Substitutions in a minibinder against a PadR family regulator

The starting design was a helical minibinder of 69 residues that laid its first and third helices against a helical face of the target, a PadR family transcriptional regulator from Metallosphaera. All structures and binding outcomes described here were computed, not measured.

Target sequence: MPYKETPKMMIIRGLLQVIVVYILCRYGDMYGYQIKLHIEKLHKRKIPHGVMYTTLKRMVRNGLLTSYTKEGKTFYKVTPDGRDFLRNHLYILDNVNEIIREILGYCSVTFEKQDLGKE

Starting binder sequence: SESLKEFFNRIASKLYSLALKVLGGETESGRQFLAEIEEQKKNASKFSDEEGVQILFRLIAKFLRLAFQ

Predicted structure:
């Protein structure tokens, strides 16, 4: 009965807004179900519809997206603030990637030394 | 060669600088996270290599959750 998300899933939920903006910038305006399908293709896991809907509503409320109705569907468009959000978060991801790379380099040297150096 | 303490403090300082820029020193969650980094730096002389690396990854995961919430 695990109702607690793993650290990995919590991070993916935190990244969801970045991914939504990226998809809309890359592929153009689309409605919520289309966004969900694009993310599921990239992640190769299902995203609960409620999580997707809540995220999109929050992003519109916070000014990252606007929405409009076309042919009975709600389409989403990235705002200038949404584009700035993506840029800033790509900066964050680039810096985190550099830090992780340094840690992995340390691990490679340090733990290999411990095995080969026989103490 | 760089000791774990030296390595930990160097990486933790990089994360501190990034977190200060991204989370700010004025928010409650930012202040708490920055303080947590400083506390871990004070304890770094006590960590094994494995412990130090695990703590750094935990700090990174927490930073990402705070930055992307």
């Amino acid at each position: 009965m695990p109702y607690k998300e793993t650290p990995k899933m919590m991070i993916i939920r935190g990244l969801l807004q970045v991914i939504v903006v990226y998809i809309l910038c890359r592929y153009g305006d689309m409605y919520g179900y289309q966004i969900k399908l694009h993310i599921e293709k990239l992640h190769k896991r299902k995203i609960p519809h409620g999580v997707m809907y809540t995220t999109l509503k929050r992003m519109v409320r916070n000014g990252l997206l606007t929405s409009y109705t076309k042919e009975g569907k709600t389409f989403y468009k990235v705002t200038p603030d949404g584009r700035d959000f993506l840029r800033n978060h790509l900066y964050i991801l680039d810096n985190v990637n550099e830090i992780i790379r340094e840690i992995l380099g340390y691990c490679s040297v340090t733990f290999e030394k411990q095995d080969l150096g026989k103490e | 060669s760089e000791s774990l303490k030296e390595f930990f403090n160097r990486i933790a300082s990089k994360l501190y600088s990034l977190a200060l820029k991204v989370l700010g020193g004025e928010t409650e969650s930012g202040r708490q996270f920055l303080a947590e980094i400083e506390e871990q730096k004070k304890n770094a002389s006590k960590f094994s290599d494995e412990e130090g690396v695990q703590i750094l990854f935990r700090l990174i995961a927490k930073f990402l959750r705070l930055a992307f919430q």

Binder helix 1 ran along the target from Tyr106 to Tyr91, with binder Arg10 and Lys14 forming salt bridges to target Glu102. Helix 3 covered a largely hydrophobic strip that included target Ile92, Val96, Ile100 and Ile103. Below, residues belong to the binder unless marked as the target's. Each step began from the parent, the best design up to that point.

Step 1 put alanine in place of Leu18, lysine in place of Leu56 and glutamine in place of Phe63. The prediction was that this variant bound far worse. The original side chains had covered target Tyr91, Ile92, Asn95, Val96 and Ile103. Lost hydrophobic contact was a likely cause, although the variant could not be placed reliably on the target.

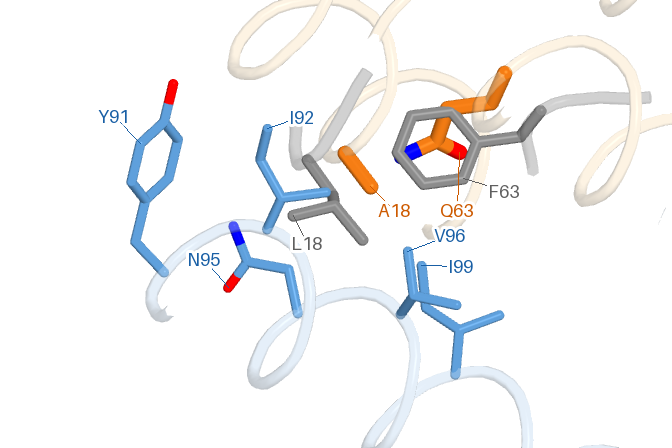
Alanine in place of Leu18 and glutamine in place of Phe63 near target Tyr91, Ile92 and Val96, with old side chains gray, new ones orange and target residues blue. Each close-up shows one of several predicted models, with close polar atoms joined by dashes; the description keeps to bonds found in a majority of the models.

In step 2, serine in place of Leu18, phenylalanine in place of Glu50 and glutamate in place of Phe57 left a weaker predicted binder. Ser18 hydrogen-bonded to target Asn95, and position 50 stayed peripheral. Glu57 lost the ring's contacts with target Ile100 and Ile103, a nonpolar surface probably ill suited to a charge.

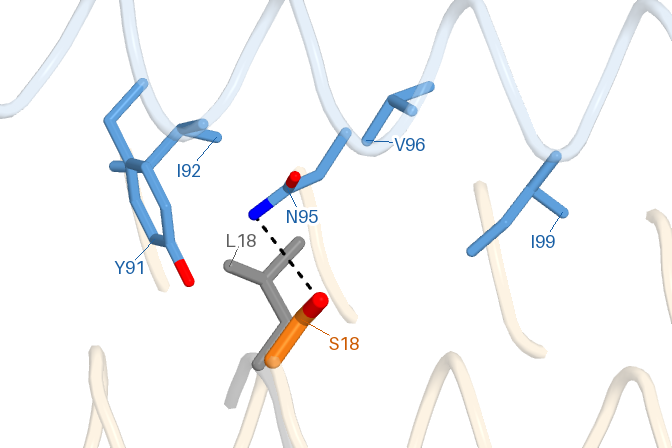
Serine in place of Leu18, near target Tyr91 and Asn95.

When the binder carried tyrosine in place of Leu15, tryptophan in place of Phe57 and tyrosine in place of Phe63, in step 3, its predicted affinity fell. All three kept their partners, and Trp57 also reached target Pro7, Ile11 and Leu104. However, binder Ile11, Lys14 and Leu18 each lost a contact, suggesting that the added bulk shifted helix 1.

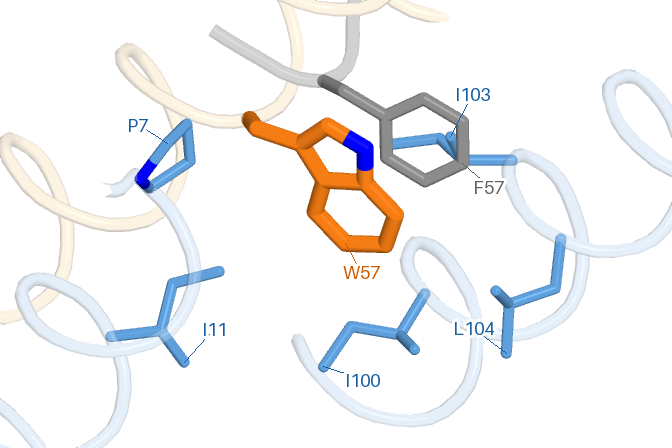
Tryptophan in place of Phe57, near target Pro7, Ile100 and Ile103.

The step 4 variant, with valine in place of Leu4 and tyrosine in place of Ile60, was predicted to perform worse than the parent. Val4 scarcely reached target Tyr106. Tyr60 kept target Ile99, added target Ile100 and hydrogen-bonded to the backbone of target Val96. Either the shortened side chain or a polar ring in a hydrophobic site could have been responsible.

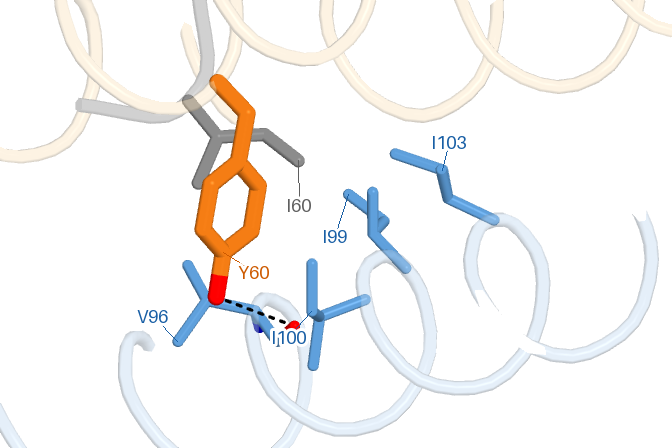
Tyrosine in place of Ile60, near target Val96, Ile99 and Ile100.

Introducing tryptophan in place of Ser1 and alanine in place of Ile11, in step 5, left predicted binding intact. Trp1 found no stable partner, and Ala11 gave up target Glu102 and Ile103. Val53 picked up the latter, perhaps compensating. As with every tie, the parent was retained.

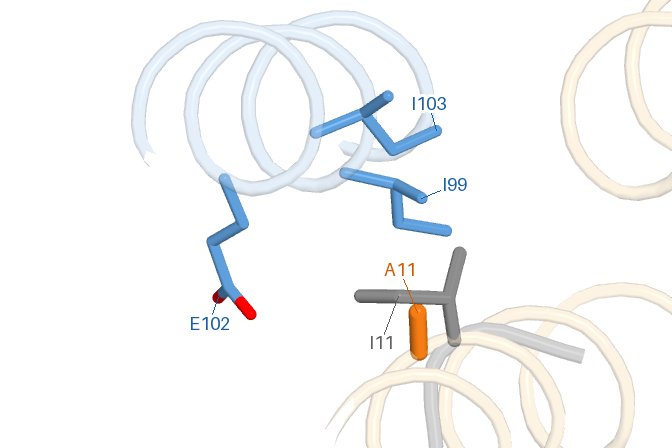
Alanine in place of binder Ile11, near target Ile99, Glu102 and Ile103.

In step 6, tryptophan in place of Ile11 and phenylalanine in place of Arg65 made little difference to computed binding. Trp11 lay against target Ile99 and Glu102, and both salt bridges to that glutamate disappeared. Phe65 kept target Met10 and exchanged target Ile11 for Pro7. New packing may have offset the lost charge pairs.

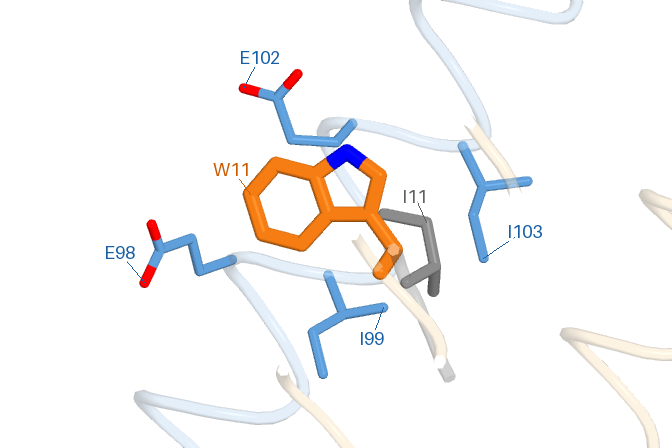
Tryptophan in place of binder Ile11, near target Ile99 and Glu102.

Step 7 put arginine in place of Lys21, leucine in place of Phe33 and proline in place of Asp49. This variant was predicted to bind about as well as the parent. Pro49 gave up hydrogen bonds to target Tyr106 and Gln114 but still met target Thr110 and Phe111. Arg21 gained a possibly compensating hydrogen bond to target Tyr91, while position 33 lay outside the interface.

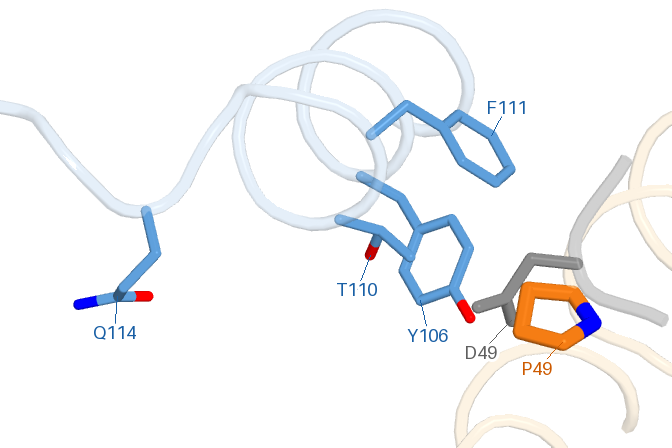
Proline in place of Asp49, near target Tyr106, Thr110, Phe111 and Gln114.

In step 8, isoleucine in place of Phe7, leucine in place of Phe68 and glutamate in place of Gln69 left the binder weaker in the prediction. Ile7 kept target Tyr106 but lost target Glu102 and Ile103, Leu68 lost target Leu93, and Glu69 only grazed the surface. Reduced coverage was a plausible cause, though neither ring's removal was tested alone.

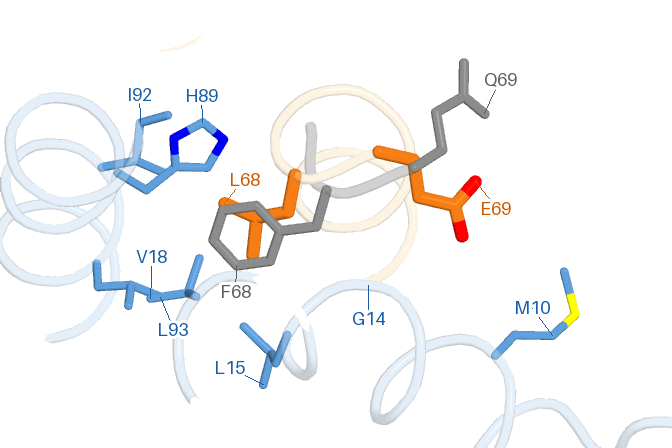
Leucine in place of Phe68 and glutamate in place of Gln69, near target Gly14, His89 and Leu93.

With tyrosine in place of Leu4, phenylalanine in place of Arg10 and methionine in place of Leu64, in step 9, predicted affinity held steady. Flexible, nonpolar Met64 preserved the contact with target Val96. Tyr4 drew away from target Tyr106 and Phe10 could not form the salt bridge, suggesting that neither interaction was essential.

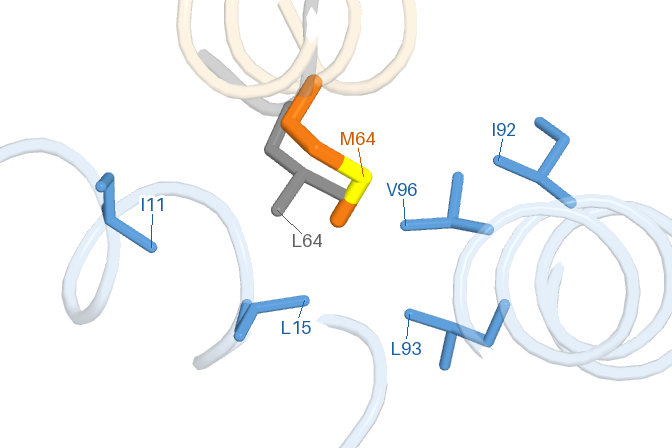
Methionine in place of Leu64, near target Leu93 and Val96.

The step 10 variant, with threonine in place of Arg58, glycine in place of Ala61 and isoleucine in place of Arg65, was predicted to perform far better than the parent. Arg65 had rested on target Met10 and Ile11, whereas Ile65 met target Met10, Arg13 and Gly14. Thr58 and Gly61 only brushed the target, but Ile60 now reached target Ile11 and Lys62 reached target Met10. Less bulk and positive charge may together have let helix 3 settle against this target helix. All three substitutions were carried forward.

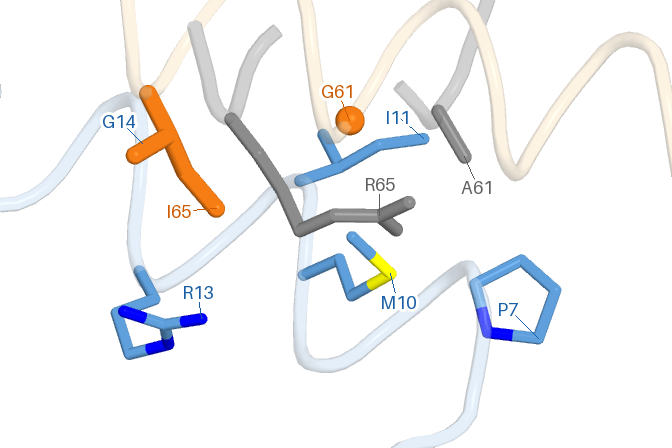
Isoleucine in place of Arg65 and glycine in place of Ala61, near target Met10, Ile11, Arg13 and Gly14.

Introducing tryptophan in place of Ile11, histidine in place of Leu18 and glutamate in place of Thr58, in step 11, lowered predicted binding. His18 added a hydrogen bond to target Asn95, and Glu58 leaned on target Met10. Trp11 again came with the loss of both salt bridges. Since step 6 had tolerated that loss, the two polar substitutions may have contributed.

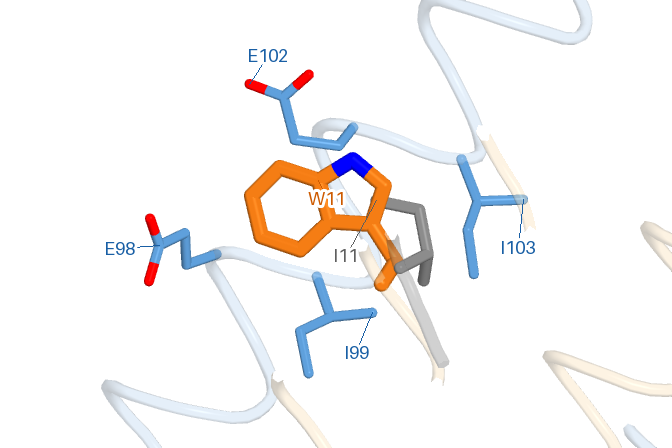
Tryptophan in place of binder Ile11, near target Glu98, Ile99 and Glu102.

In step 12, alanine in place of Lys5 and arginine in place of Glu50 made modelled binding essentially no different. Position 5 had no lasting partner in either form. Arg50 loosened a contact with target Phe111 that apparently mattered little.

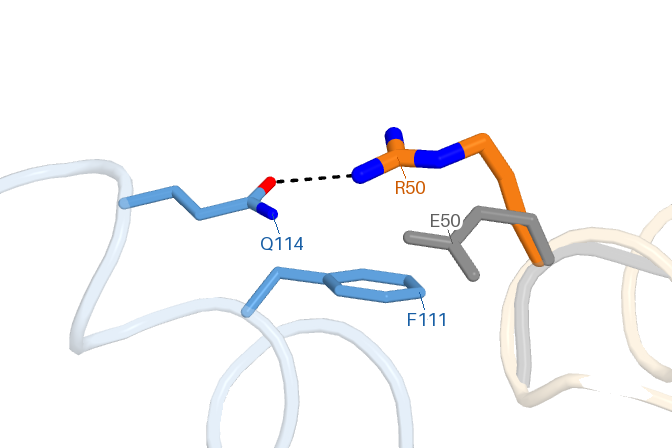
Arginine in place of Glu50, near target Phe111 and Gln114.

Step 13 put alanine in place of Leu4, leucine in place of Phe7 and alanine in place of Ile65. The computed result was poorer binding. Ala4 met target Tyr106 through a backbone hydrogen bond, while Leu7, like isoleucine earlier, lost target Glu102 and Ile103. Ala65 traded target Met10, Arg13 and Gly14 for Pro7. The smaller side chains probably left both helices less well packed.

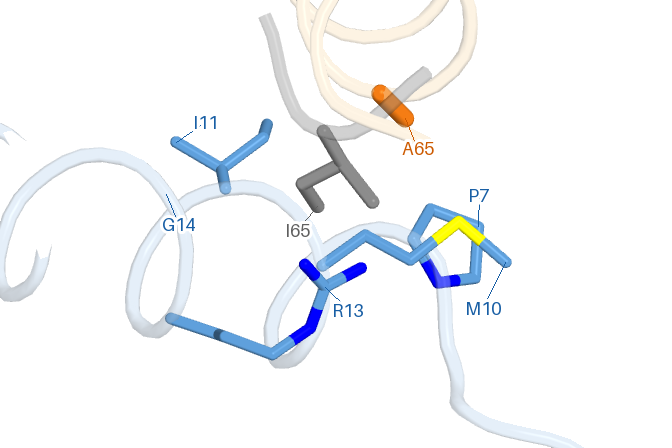
Alanine in place of Ile65, near target Pro7, Met10 and Arg13.

In step 14, arginine in place of Ser3, tyrosine in place of Val22 and alanine in place of Gly61 left a far weaker predicted binder. Arg3 gained hydrogen bonds to target Tyr106 and Thr110, but Tyr22 lost target Tyr91. Ile60 and Lys62 also lost the contacts acquired in step 10, hinting that even a methyl group at position 61 hindered close approach.

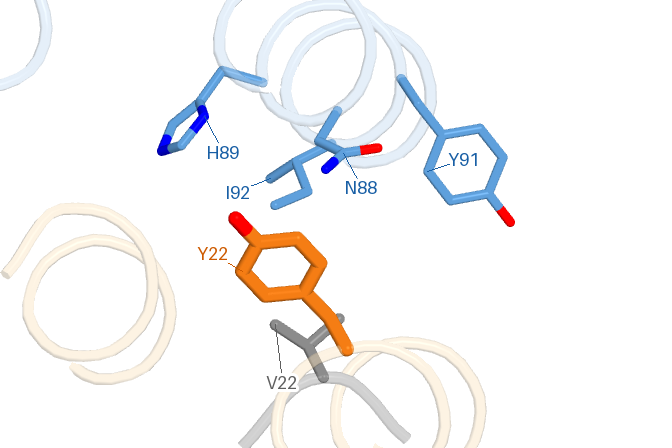
Tyrosine in place of Val22, near target Tyr91 and Ile92.

When the binder carried tryptophan in place of Leu18, serine in place of Asp49 and tyrosine in place of Leu64, in step 15, its expected affinity fell. Trp18 added target Tyr91 and Tyr64 added target Leu93, but Ser49 lost target Thr110 and Gln114. Ile60 also left target Ile99, so the larger rings may have crowded the interface.

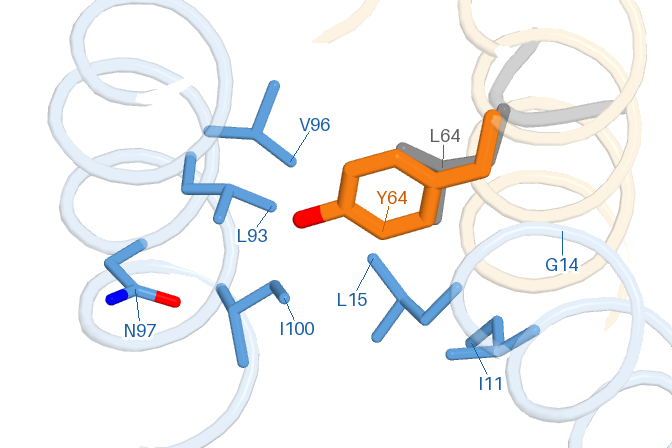
Tyrosine in place of Leu64, near target Ile11, Leu15, Leu93 and Val96.

The step 16 variant, with leucine in place of Asp49, valine in place of Phe57 and isoleucine in place of Gly61, performed worse than the parent in the prediction. Leu49 could not make the aspartate's hydrogen bonds, and Val57 appeared too short to reach target Ile100 and Ile103. Despite its bulk, Ile61 only skimmed target Ile11.

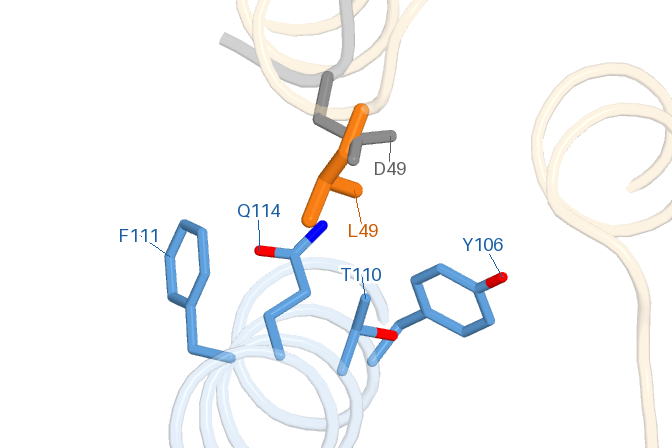
Leucine in place of Asp49, near target Tyr106, Thr110 and Gln114.

Introducing tyrosine in place of Gln54 and leucine in place of Phe68, in step 17, raised predicted binding. Tyr54 turned a glancing contact with target Pro7 into firm packing, as aromatic rings often do with proline. Leu68 lost target Leu15, Phe85 and Leu93 but kept target Val18, His89 and Ile92, along with a backbone hydrogen bond to target Gln17. Gln69 gained a hydrogen bond to the backbone of target Arg13. Leu68 had also appeared in the weaker variant of step 8, so its own contribution remained uncertain. Both substitutions were carried forward.

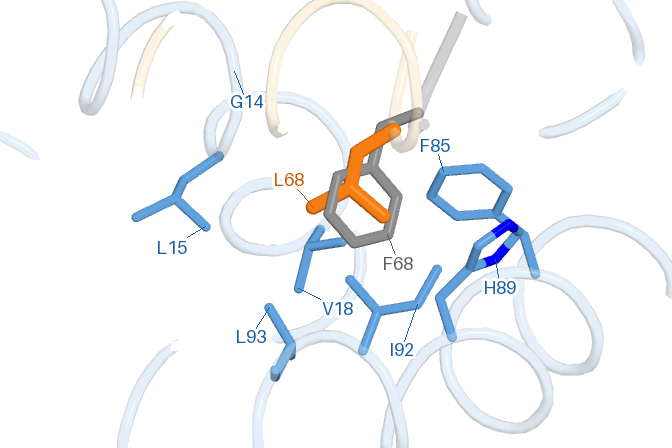
Leucine in place of Phe68, near target Val18, His89 and Ile92.

In step 18, leucine in place of Phe33 and asparagine in place of Gln69 made no appreciable difference to predicted binding. Position 33 again had no partner. Asn69 hydrogen-bonded to target Arg58 instead of the backbone of target Arg13, apparently an even exchange.

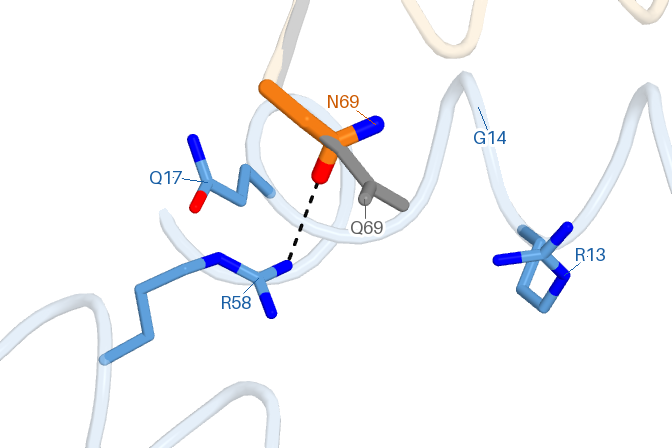
Asparagine in place of Gln69, near target Arg13 and Arg58.

The best design was therefore that of step 17, which carried Tyr54, Thr58, Gly61, Ile65 and Leu68, all in helix 3. It was predicted to bind far better than the starting design, and its interface was modelled with confidence.

Final binder sequence: SESLKEFFNRIASKLYSLALKVLGGETESGRQFLAEIEEQKKNASKFSDEEGVYILFTLIGKFLILALQ

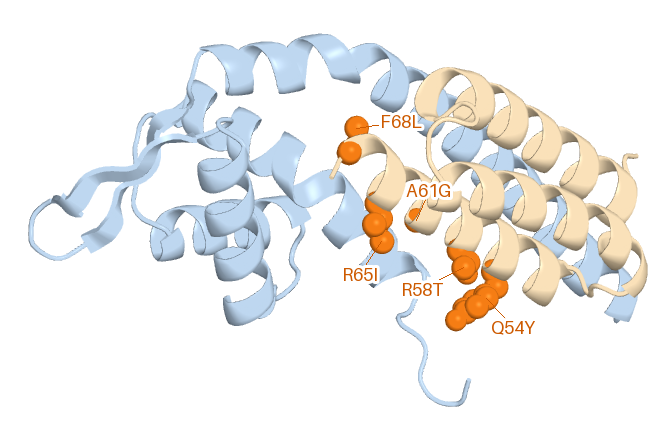
The final complex, with the target pale blue, the binder pale orange and the side chains that differ from the start as orange spheres.

Because substitutions always came in groups, the preferences of single positions remained inferences. The predictions favored a hydrophobic interface of well-matched sizes: phenylalanine at 7 and 57 around target Ile103, leucine at 18 and 56, valine at 22, isoleucine at 60, phenylalanine at 63, and leucine or methionine at 64. Facing the target helix that bears Pro7 and Met10, they favored an aromatic ring at 54, a small neutral side chain at 58, glycine at 61 and isoleucine at 65, with a hydrophobic residue at 68 near target His89 and Ile92. The salt bridges to target Glu102 and the hydrogen bonds of Asp49 appeared more negotiable. The predictions argued against removing the rings at 7 and 57, placing charges on the hydrophobic strip, enlarging side chains that already fitted it, and adding any side chain at 61.